# Notebook: redesigning an antibody Fv against a cyanovirin-N domain

The target is a cyanovirin-N domain-containing protein from leotiomyceta, a large group of fungi; the sequence here may be one domain of it. Cyanovirin-N itself is a cyanobacterial protein best known for binding sugars.

Target sequence: MRSTTAAVASSPVQLLLLLHSPSKQLPHPTPSTMSFHLSGEDIRIEDNHILRARLRNVNGDLVDAEIDLDHCLGNADGMIQWDNRDFSQSCQNVHYAIEGGGAVPVLRCELRTEEGNWEARDVNLAERIENQDGRFVFT

The binder is an antibody Fv, with a heavy chain variable domain (HC) and a light chain variable domain (LC). Residues are numbered sequentially along each chain, not by an antibody numbering scheme.

Starting design: VH: EVQLEQSGAELMKPGASVKISCKATGYTFTSHNMEWIKQRPGHSLEWIGEINAYLGFSYYNEKVKGKVTFTADASSNTAYMQLSSLTSEDSAVYYCARFYGGRSYWGQGTTLTVSS VL: DIELTQSPATLSVTPGDSVSLSCRASQSVGNFLHWYQQKSHESPRLLIKYASTLASGIPSRFSGSGSGTDFTLSINSVETEDFGVYFCQQIDEHPYTFGGGTKLDIK

The predicted pose of the binder on its target:
Amino acid sequence: MRSTTAAVASSPVQLLLLLHSPSKQLPHPTPSTMSFHLSGEDIRIEDNHILRARLRNVNGDLVDAEIDLDHCLGNADGMIQWDNRDFSQSCQNVHYAIEGGGAVPVLRCELRTEEGNWEARDVNLAERIENQDGRFVFT
Amino acid sequence: EVQLEQSGAELMKPGASVKISCKATGYTFTSHNMEWIKQRPGHSLEWIGEINAYLGFSYYNEKVKGKVTFTADASSNTAYMQLSSLTSEDSAVYYCARFYGGRSYWGQGTTLTVSS
Amino acid sequence: DIELTQSPATLSVTPGDSVSLSCRASQSVGNFLHWYQQKSHESPRLLIKYASTLASGIPSRFSGSGSGTDFTLSINSVETEDFGVYFCQQIDEHPYTFGGGTKLDIK
């Protein structure tokens, strides 16, 4: 009996083929269900502390969004710390990267230690930054 | 454990200058953003500015430029606020405060009374 | 400067009542807004950080909501220890201004 309907894409190969598509035809996630980088475009860090992107709102439209990471990140003796401030004032070479095969939106930088050394650090921005209706929200 | 201990109450005459201290105990030494806040009797809190002793910069509310100067002594973990040319409008409680690691730390306040 | 307007100026309630305090900003501050409680002759105490996150050691009857320009502090079932003055502060841009406060009084 060959009348079985294949209603569910359940194989890793089907997911992999979707990820390798040259077109940007991946389903647009709702802002509340996925990492902001999956519902946004043109994501970058400017001036070492401003995260900018075009984020998809609840209407499906891309809108400009920004958040100042110096309001929610700090440098604690060469370690990135959430719930702190002004990390960029003792950092250098701040940039945005996608890691984990496209799954992890990372801030990379070098942070100054109390001893004056520079340490390479990164943080997963999706830990505390969300897209809520086309706006960056620190949670 | 961060604790902020401020210098004691001050009674001053108009035209004088005063220096209020705020000593931090506990740590971290690399993140010395110290904020200063004014509260006159019956008024709200007024943000005066902040100093980063590690990086050596200060930001002043424009409303207090020329009145207030921040300094710090890293060896003693102490921040200072100097007020000059005192008037009765400078009579207030002054707080030092620090936001760090998701917590807000406040000194006990220093009462300044300016009277002739 | 970003102005924060708190309302009402005074709110009289009986212990056990639930209340909401408003803070409105003159321009969007995202969620970069803190709430503080100040009791008589004491330093302010952080209640809510970043509009909606409960600060360490604060009872769960306190909650915050809002973003952009409109923010609310809610107290579910007010206790006698909650009477005092409540301030909002924006930390989006210098100077980091405070609201005028809401005094929570016993009825």

The site on the target is mixed in character. Acidic residues D77, D83, D86 and E114 lie close to basic R85, R112 and R135. Polar N84, Q89 and S90 sit among them, and I67, H71, A76, V137 and F138 offer greasier or aromatic surface.

Structures and changes in binding alike are computed here, never measured. Each round applies one or two swaps to the reference, the best design so far. A design predicted to bind better becomes the new reference; otherwise the reference stays.

## Round 1: HC Y54F

The HC Y54F variant shows improved predicted binding to the target, and becomes the reference. Position 54 is in CDR-H2. Y54 lies against the target's R112, and its side chain hydrogen-bonds to the backbone of T113. F54 gives up that bond, but its ring now touches S90, R112, T113 and E114. Nearby, the backbone of HC S31 gains a hydrogen bond to E114, while LC D92 loses side-chain contact with H71. The wider contact of a purely hydrophobic ring possibly outweighs the lost bond.

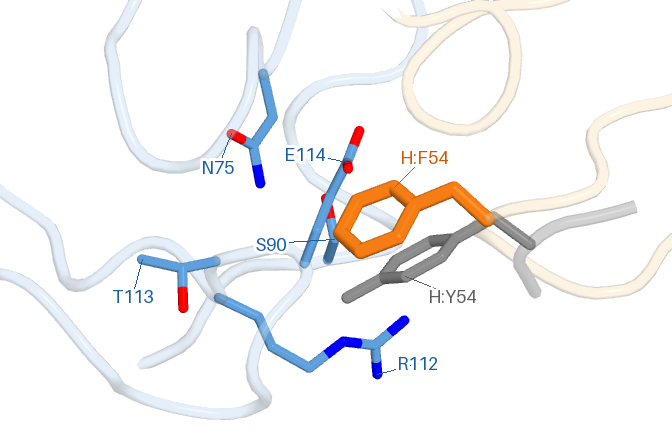
Close-up of HC Y54F with target residues N75, S90, R112, T113 and E114; the old side chain is gray, the new one orange and the target's residues blue. Only one of the repeated predictions is pictured each time, with dashes for its possible hydrogen bonds; the description keeps to bonds found in a majority of the models.

## Round 2: HC S31P

Per the model, binding after HC S31P, relative to the reference, moves neither up nor down, so S31 stays. In CDR-H1, S31 touches the target's E114 and hydrogen-bonds to it through both side chain and backbone. P31 makes no lasting contact with the target. HC H32 also loses a hydrogen bond to N84, though HC Y100 now reaches A76. Proline has no side-chain group for hydrogen bonding, so the losses make sense; that they cost so little suggests the serine's bonds to E114 contribute little here.

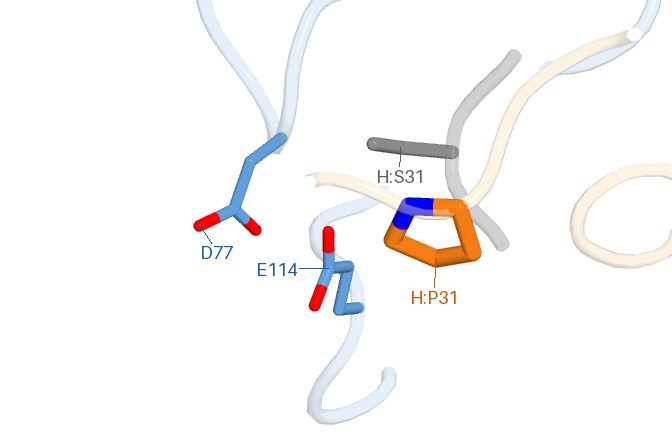
Close-up of HC S31P with target residues D77 and E114.

## Round 3: LC H94R

LC H94R seems to enhance predicted affinity, and is carried forward. H94, in CDR-L3, has no steady contact with the target. R94 forms a salt bridge with the target's D86, although it also comes close to R85, which carries the same positive charge. HC F57 loses its contact with Q89 along the way. The likely gain is the new pairing of opposite charges, at a position that previously added nothing visible.

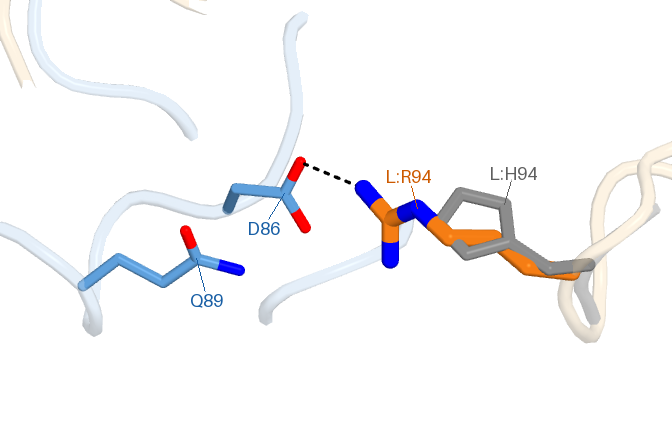
Close-up of LC H94R with target residues D86 and Q89.

## Round 4: LC F32G

The LC F32G variant is predicted to engage the target less strongly than the reference does, and is dropped. F32, in CDR-L1, rests its ring against the target's I67, H71 and F138. G32 has no side chain and touches none of them steadily. Nothing else at the interface changes notably, so the loss of this aromatic contact is the probable reason.

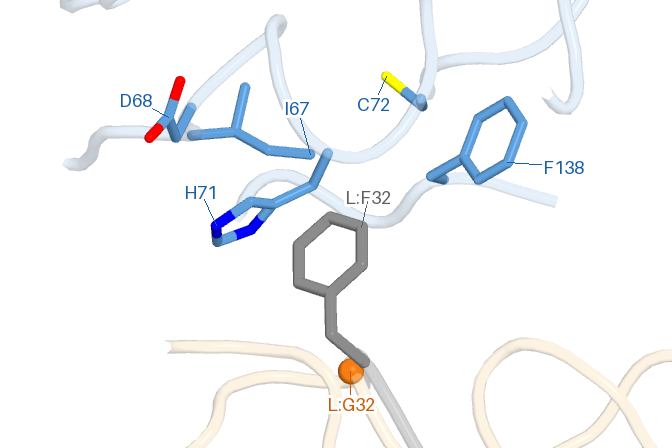
Close-up of LC F32G with target residues I67, D68, H71, C72 and F138.

## Round 5: HC T30K and HC Y100E

The variant with HC T30K and HC Y100E shows improved predicted binding to the target, and both swaps enter the reference. In CDR-H1, T30 hydrogen-bonds to the target's E114; K30 instead lies along A76. In CDR-H3, Y100 rests on Q81, whereas E100 has only marginal contact with Q81 and D83. Meanwhile HC H32 gains both a hydrogen bond and side-chain contact with E114. The new hold on E114 may help, but the swaps came together and their shares cannot be separated.

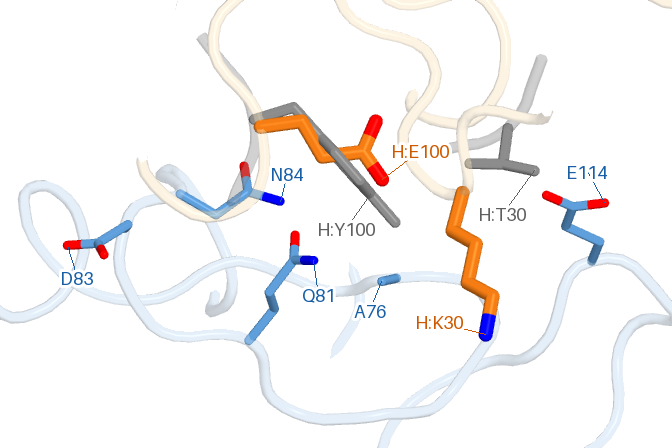
Close-up of HC T30K and HC Y100E with target residues A76, Q81, D83, N84 and E114.

## Round 6: HC L55F and LC R94F

Per the model, binding after HC L55F with LC R94F, relative to the reference, moves sharply downward, and neither swap is kept. In CDR-H2, L55 sits against the target's Q89 and S90; F55 shifts to S90 and R112. In CDR-L3, R94 loses its salt bridge with D86, and F94 finds no steady contact in exchange. HC H32 also loses its side-chain contact with E114. An uncharged ring cannot replace a salt bridge, which probably accounts for part of the drop, but this round cannot divide the blame.

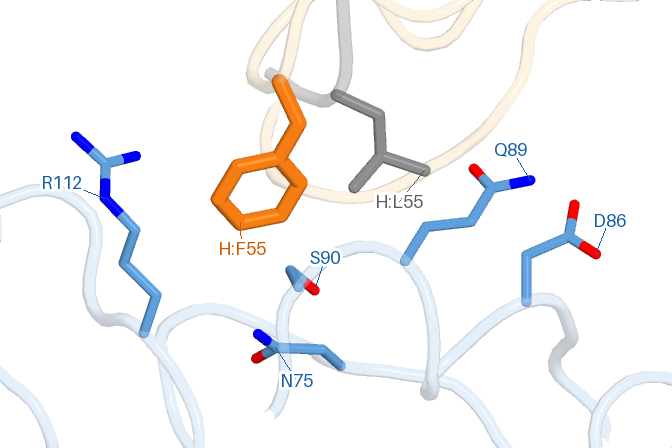
Close-up of HC L55F with target residues N75, D86, Q89, S90 and R112.

## Round 7: HC L55V

HC L55V seems to enhance predicted affinity, and V55 joins the reference. V55 touches the same target residues as L55 did, Q89 and S90. The differences lie elsewhere: HC S31 gains a hydrogen bond to N84, HC F57 meets Q89 again and HC F99 reaches N84. LC K49 and LC R94 no longer crowd the like-charged R128 and R85, while LC Y96 loses contact with R85. The contacts at position 55 do not explain the gain; a slightly smaller side chain may simply let its surroundings settle better.

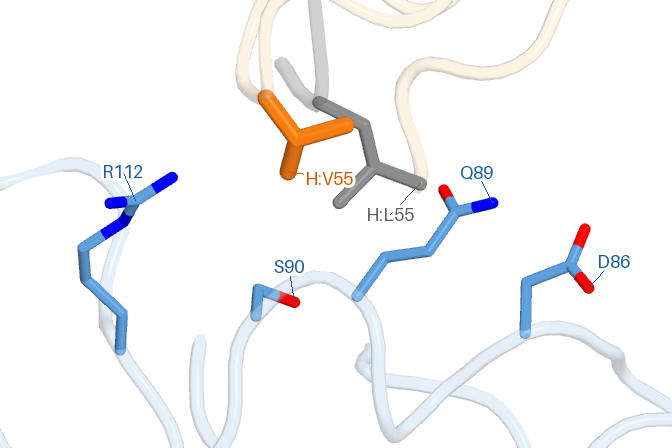
Close-up of HC L55V with target residues D86, Q89, S90 and R112.

## Round 8: LC K49R and LC Y50R

The variant with LC K49R and LC Y50R is predicted to engage the target much less strongly than the reference does, so both are dropped. K49, a framework residue, forms a salt bridge with the target's D83, and R49 keeps it. Y50, in CDR-L2, touches D83 and F138; R50 keeps contact with F138, forms its own salt bridge with D83 and hydrogen-bonds to the backbone of T139. Yet both arginines sit near R128, and HC F99 loses D83 and N84. Crowded positive charge may outweigh the added bonds, though the two swaps are not separated.

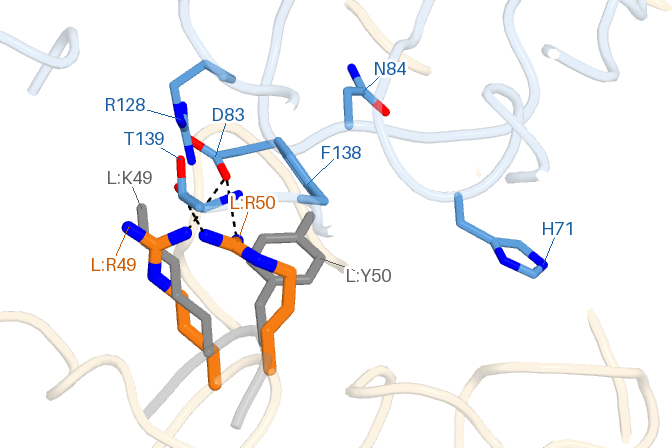
Close-up of LC K49R and LC Y50R with target residues H71, D83, N84, R128, F138 and T139.

## Round 9: HC S31N

The HC S31N variant shows reduced predicted binding to the target, and S31 stays. In the current reference, S31 hydrogen-bonds to the target's N84. N31 keeps that bond and adds side-chain contact with the same residue. Its neighbors fare less well: HC K30 loses a backbone-to-backbone hydrogen bond with D77, and HC H32 loses side-chain contact with E114. The bulkier side chain perhaps costs the rest of CDR-H1 more than it earns.

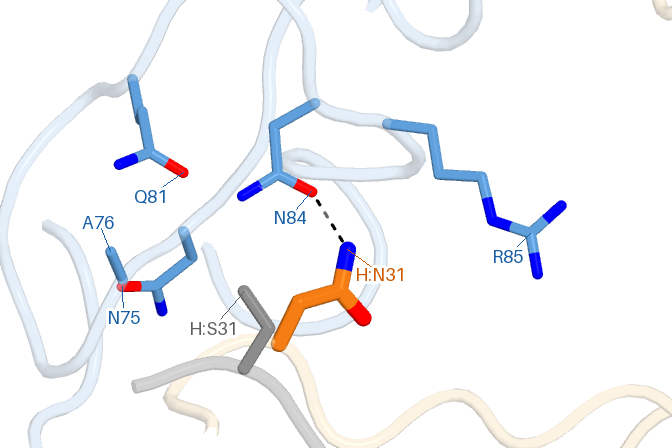
Close-up of HC S31N with target residues N75, A76, Q81, N84 and R85.

## Round 10: HC V55W

Per the model, binding after HC V55W, relative to the reference, moves downward, and V55 stays. V55 rests on the target's Q89 and S90. W55 keeps S90, drops Q89 and meets R112. In CDR-H1, HC F29 gains A76 and D77, but K30 loses its contacts with those same two residues, and S31 loses its hydrogen bond to N84. The large ring system is probably too big for this spot.

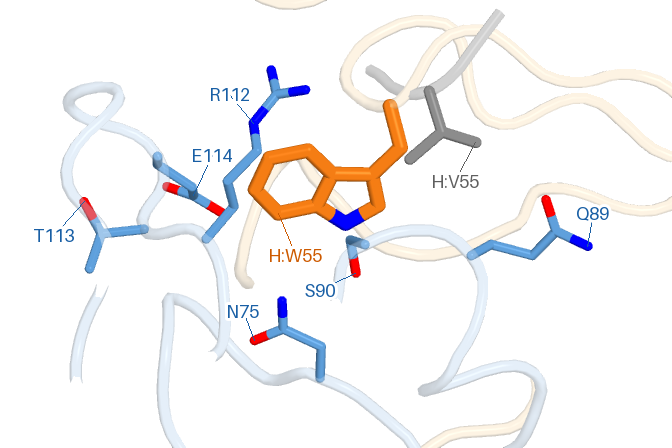
Close-up of HC V55W with target residues N75, Q89, S90, R112, T113 and E114.

## Round 11: HC G102T

HC G102T seems to diminish predicted affinity severely, and is dropped. G102, in CDR-H3, shares a backbone-to-backbone hydrogen bond with the target's D83. T102 loses it and makes no steady contact of its own. CDR-H1 rearranges too: K30 trades A76 and D77 for E114, and S31 bonds to N84 through its backbone instead of its side chain. Threonine's added bulk may keep the loop from coming close enough.

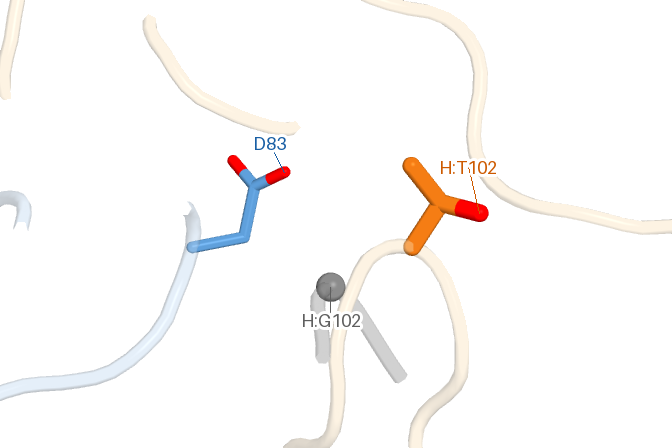
Close-up of HC G102T with target residue D83.

## Round 12: HC E35A and LC N31D

The variant with HC E35A and LC N31D is predicted to engage the target much less strongly than the reference does, and neither swap is kept. E35, in CDR-H1, forms a salt bridge with the target's R85; A35 makes no steady contact. N31, in CDR-L1, hydrogen-bonds through its side chain to the backbone of F138, while D31 has only slight contact with V137 and F138. HC S31 and HC F99 also lose N84. Losing the charge pair with R85 is a plausible cause, but the N31D change is mixed in.

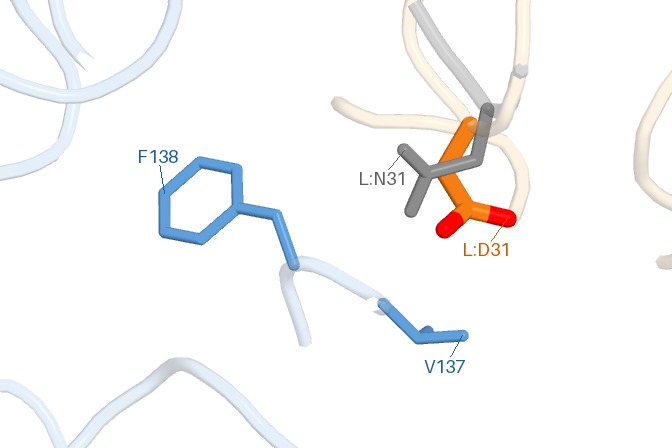
Close-up of LC N31D with target residues V137 and F138.

## Round 13: HC E35G

The HC E35G variant shows greatly reduced predicted binding to the target, and E35 stays. The salt bridge between E35 and the target's R85 disappears, and G35 offers nothing in its place. K30 and S31 shift their contacts in CDR-H1 as well, with K30 losing A76 and D77. With no other swap present, the large drop can be laid to position 35, most likely to the missing negative charge opposite R85.

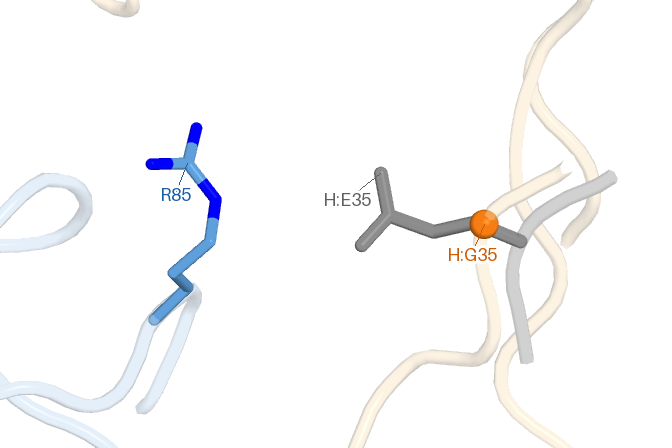
Close-up of HC E35G with target residue R85.

## Round 14: LC Y50G

Per the model, binding after LC Y50G, relative to the reference, moves downward, and Y50 stays. Y50 lies against the target's D83 and F138, and G50 touches neither steadily. HC N33 gains a hydrogen bond to D86, but HC S31 loses its bond to N84, HC H32 loses side-chain contact with E114, and the backbone of HC G101 loses its bond to Q81. The missing aromatic ring is the simplest explanation.

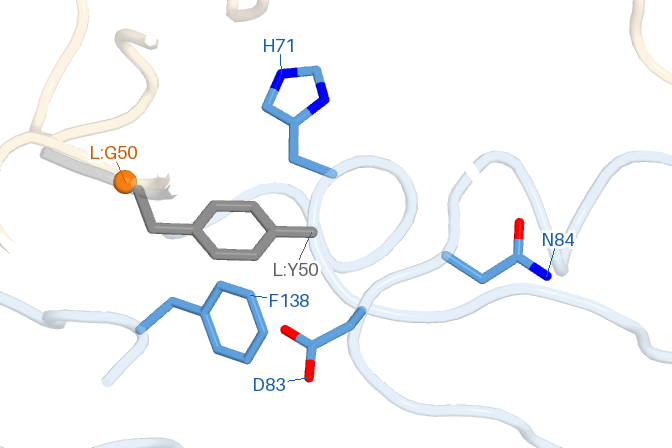
Close-up of LC Y50G with target residues H71, D83, N84 and F138.

## The final reference

The best design is the reference set in round 7. It carries HC T30K, Y54F, L55V and Y100E, plus LC H94R, and is predicted to bind far better than the starting design.

Final design: VH: EVQLEQSGAELMKPGASVKISCKATGYTFKSHNMEWIKQRPGHSLEWIGEINAFVGFSYYNEKVKGKVTFTADASSNTAYMQLSSLTSEDSAVYYCARFEGGRSYWGQGTTLTVSS VL: DIELTQSPATLSVTPGDSVSLSCRASQSVGNFLHWYQQKSHESPRLLIKYASTLASGIPSRFSGSGSGTDFTLSINSVETEDFGVYFCQQIDERPYTFGGGTKLDIK

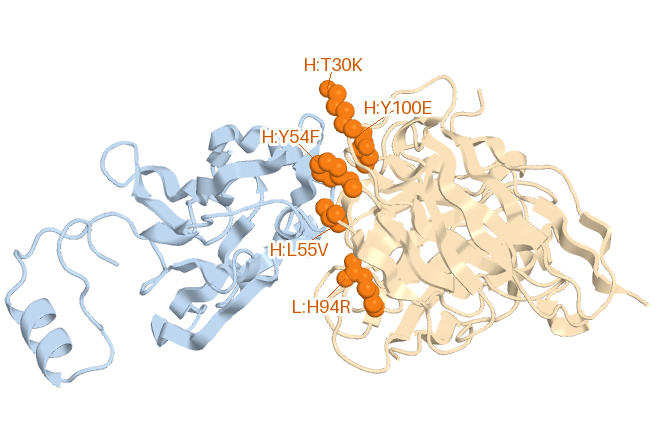
The whole final complex, with the target pale blue, the binder pale orange and the side chains that differ from the start shown as orange spheres.

## What this target wants from a binder

The predictions favor matching the target's charges one by one. At HC 35 they favor an acid facing R85: glycine alone costs a great deal, and alanine does too, though alongside another swap. At LC 94 they favor arginine, which pairs with D86. Adding positive charge at LC 49 and 50, near R128, looks unwise, although those two arginines were only tried together.

Aromatic side chains suit LC 32, against I67, H71 and F138, and LC 50, against D83 and F138; glycine weakens predicted binding at both. At HC 54, phenylalanine is preferred to tyrosine beside R112 and T113.

Size matters at HC 55, over Q89 and S90. Valine does better than leucine, and tryptophan does worse than valine; phenylalanine appeared only in a failing pair. HC 102 is best left as glycine, where the backbone meets D83.

Some positions stay less certain. Serine at HC 31 is a safe choice: asparagine is worse, and proline made no difference in an earlier reference. Lysine at HC 30 and glutamate at HC 100 help as a pair, with no telling which matters more. The role of LC N31 is unresolved, since it changed only together with HC E35.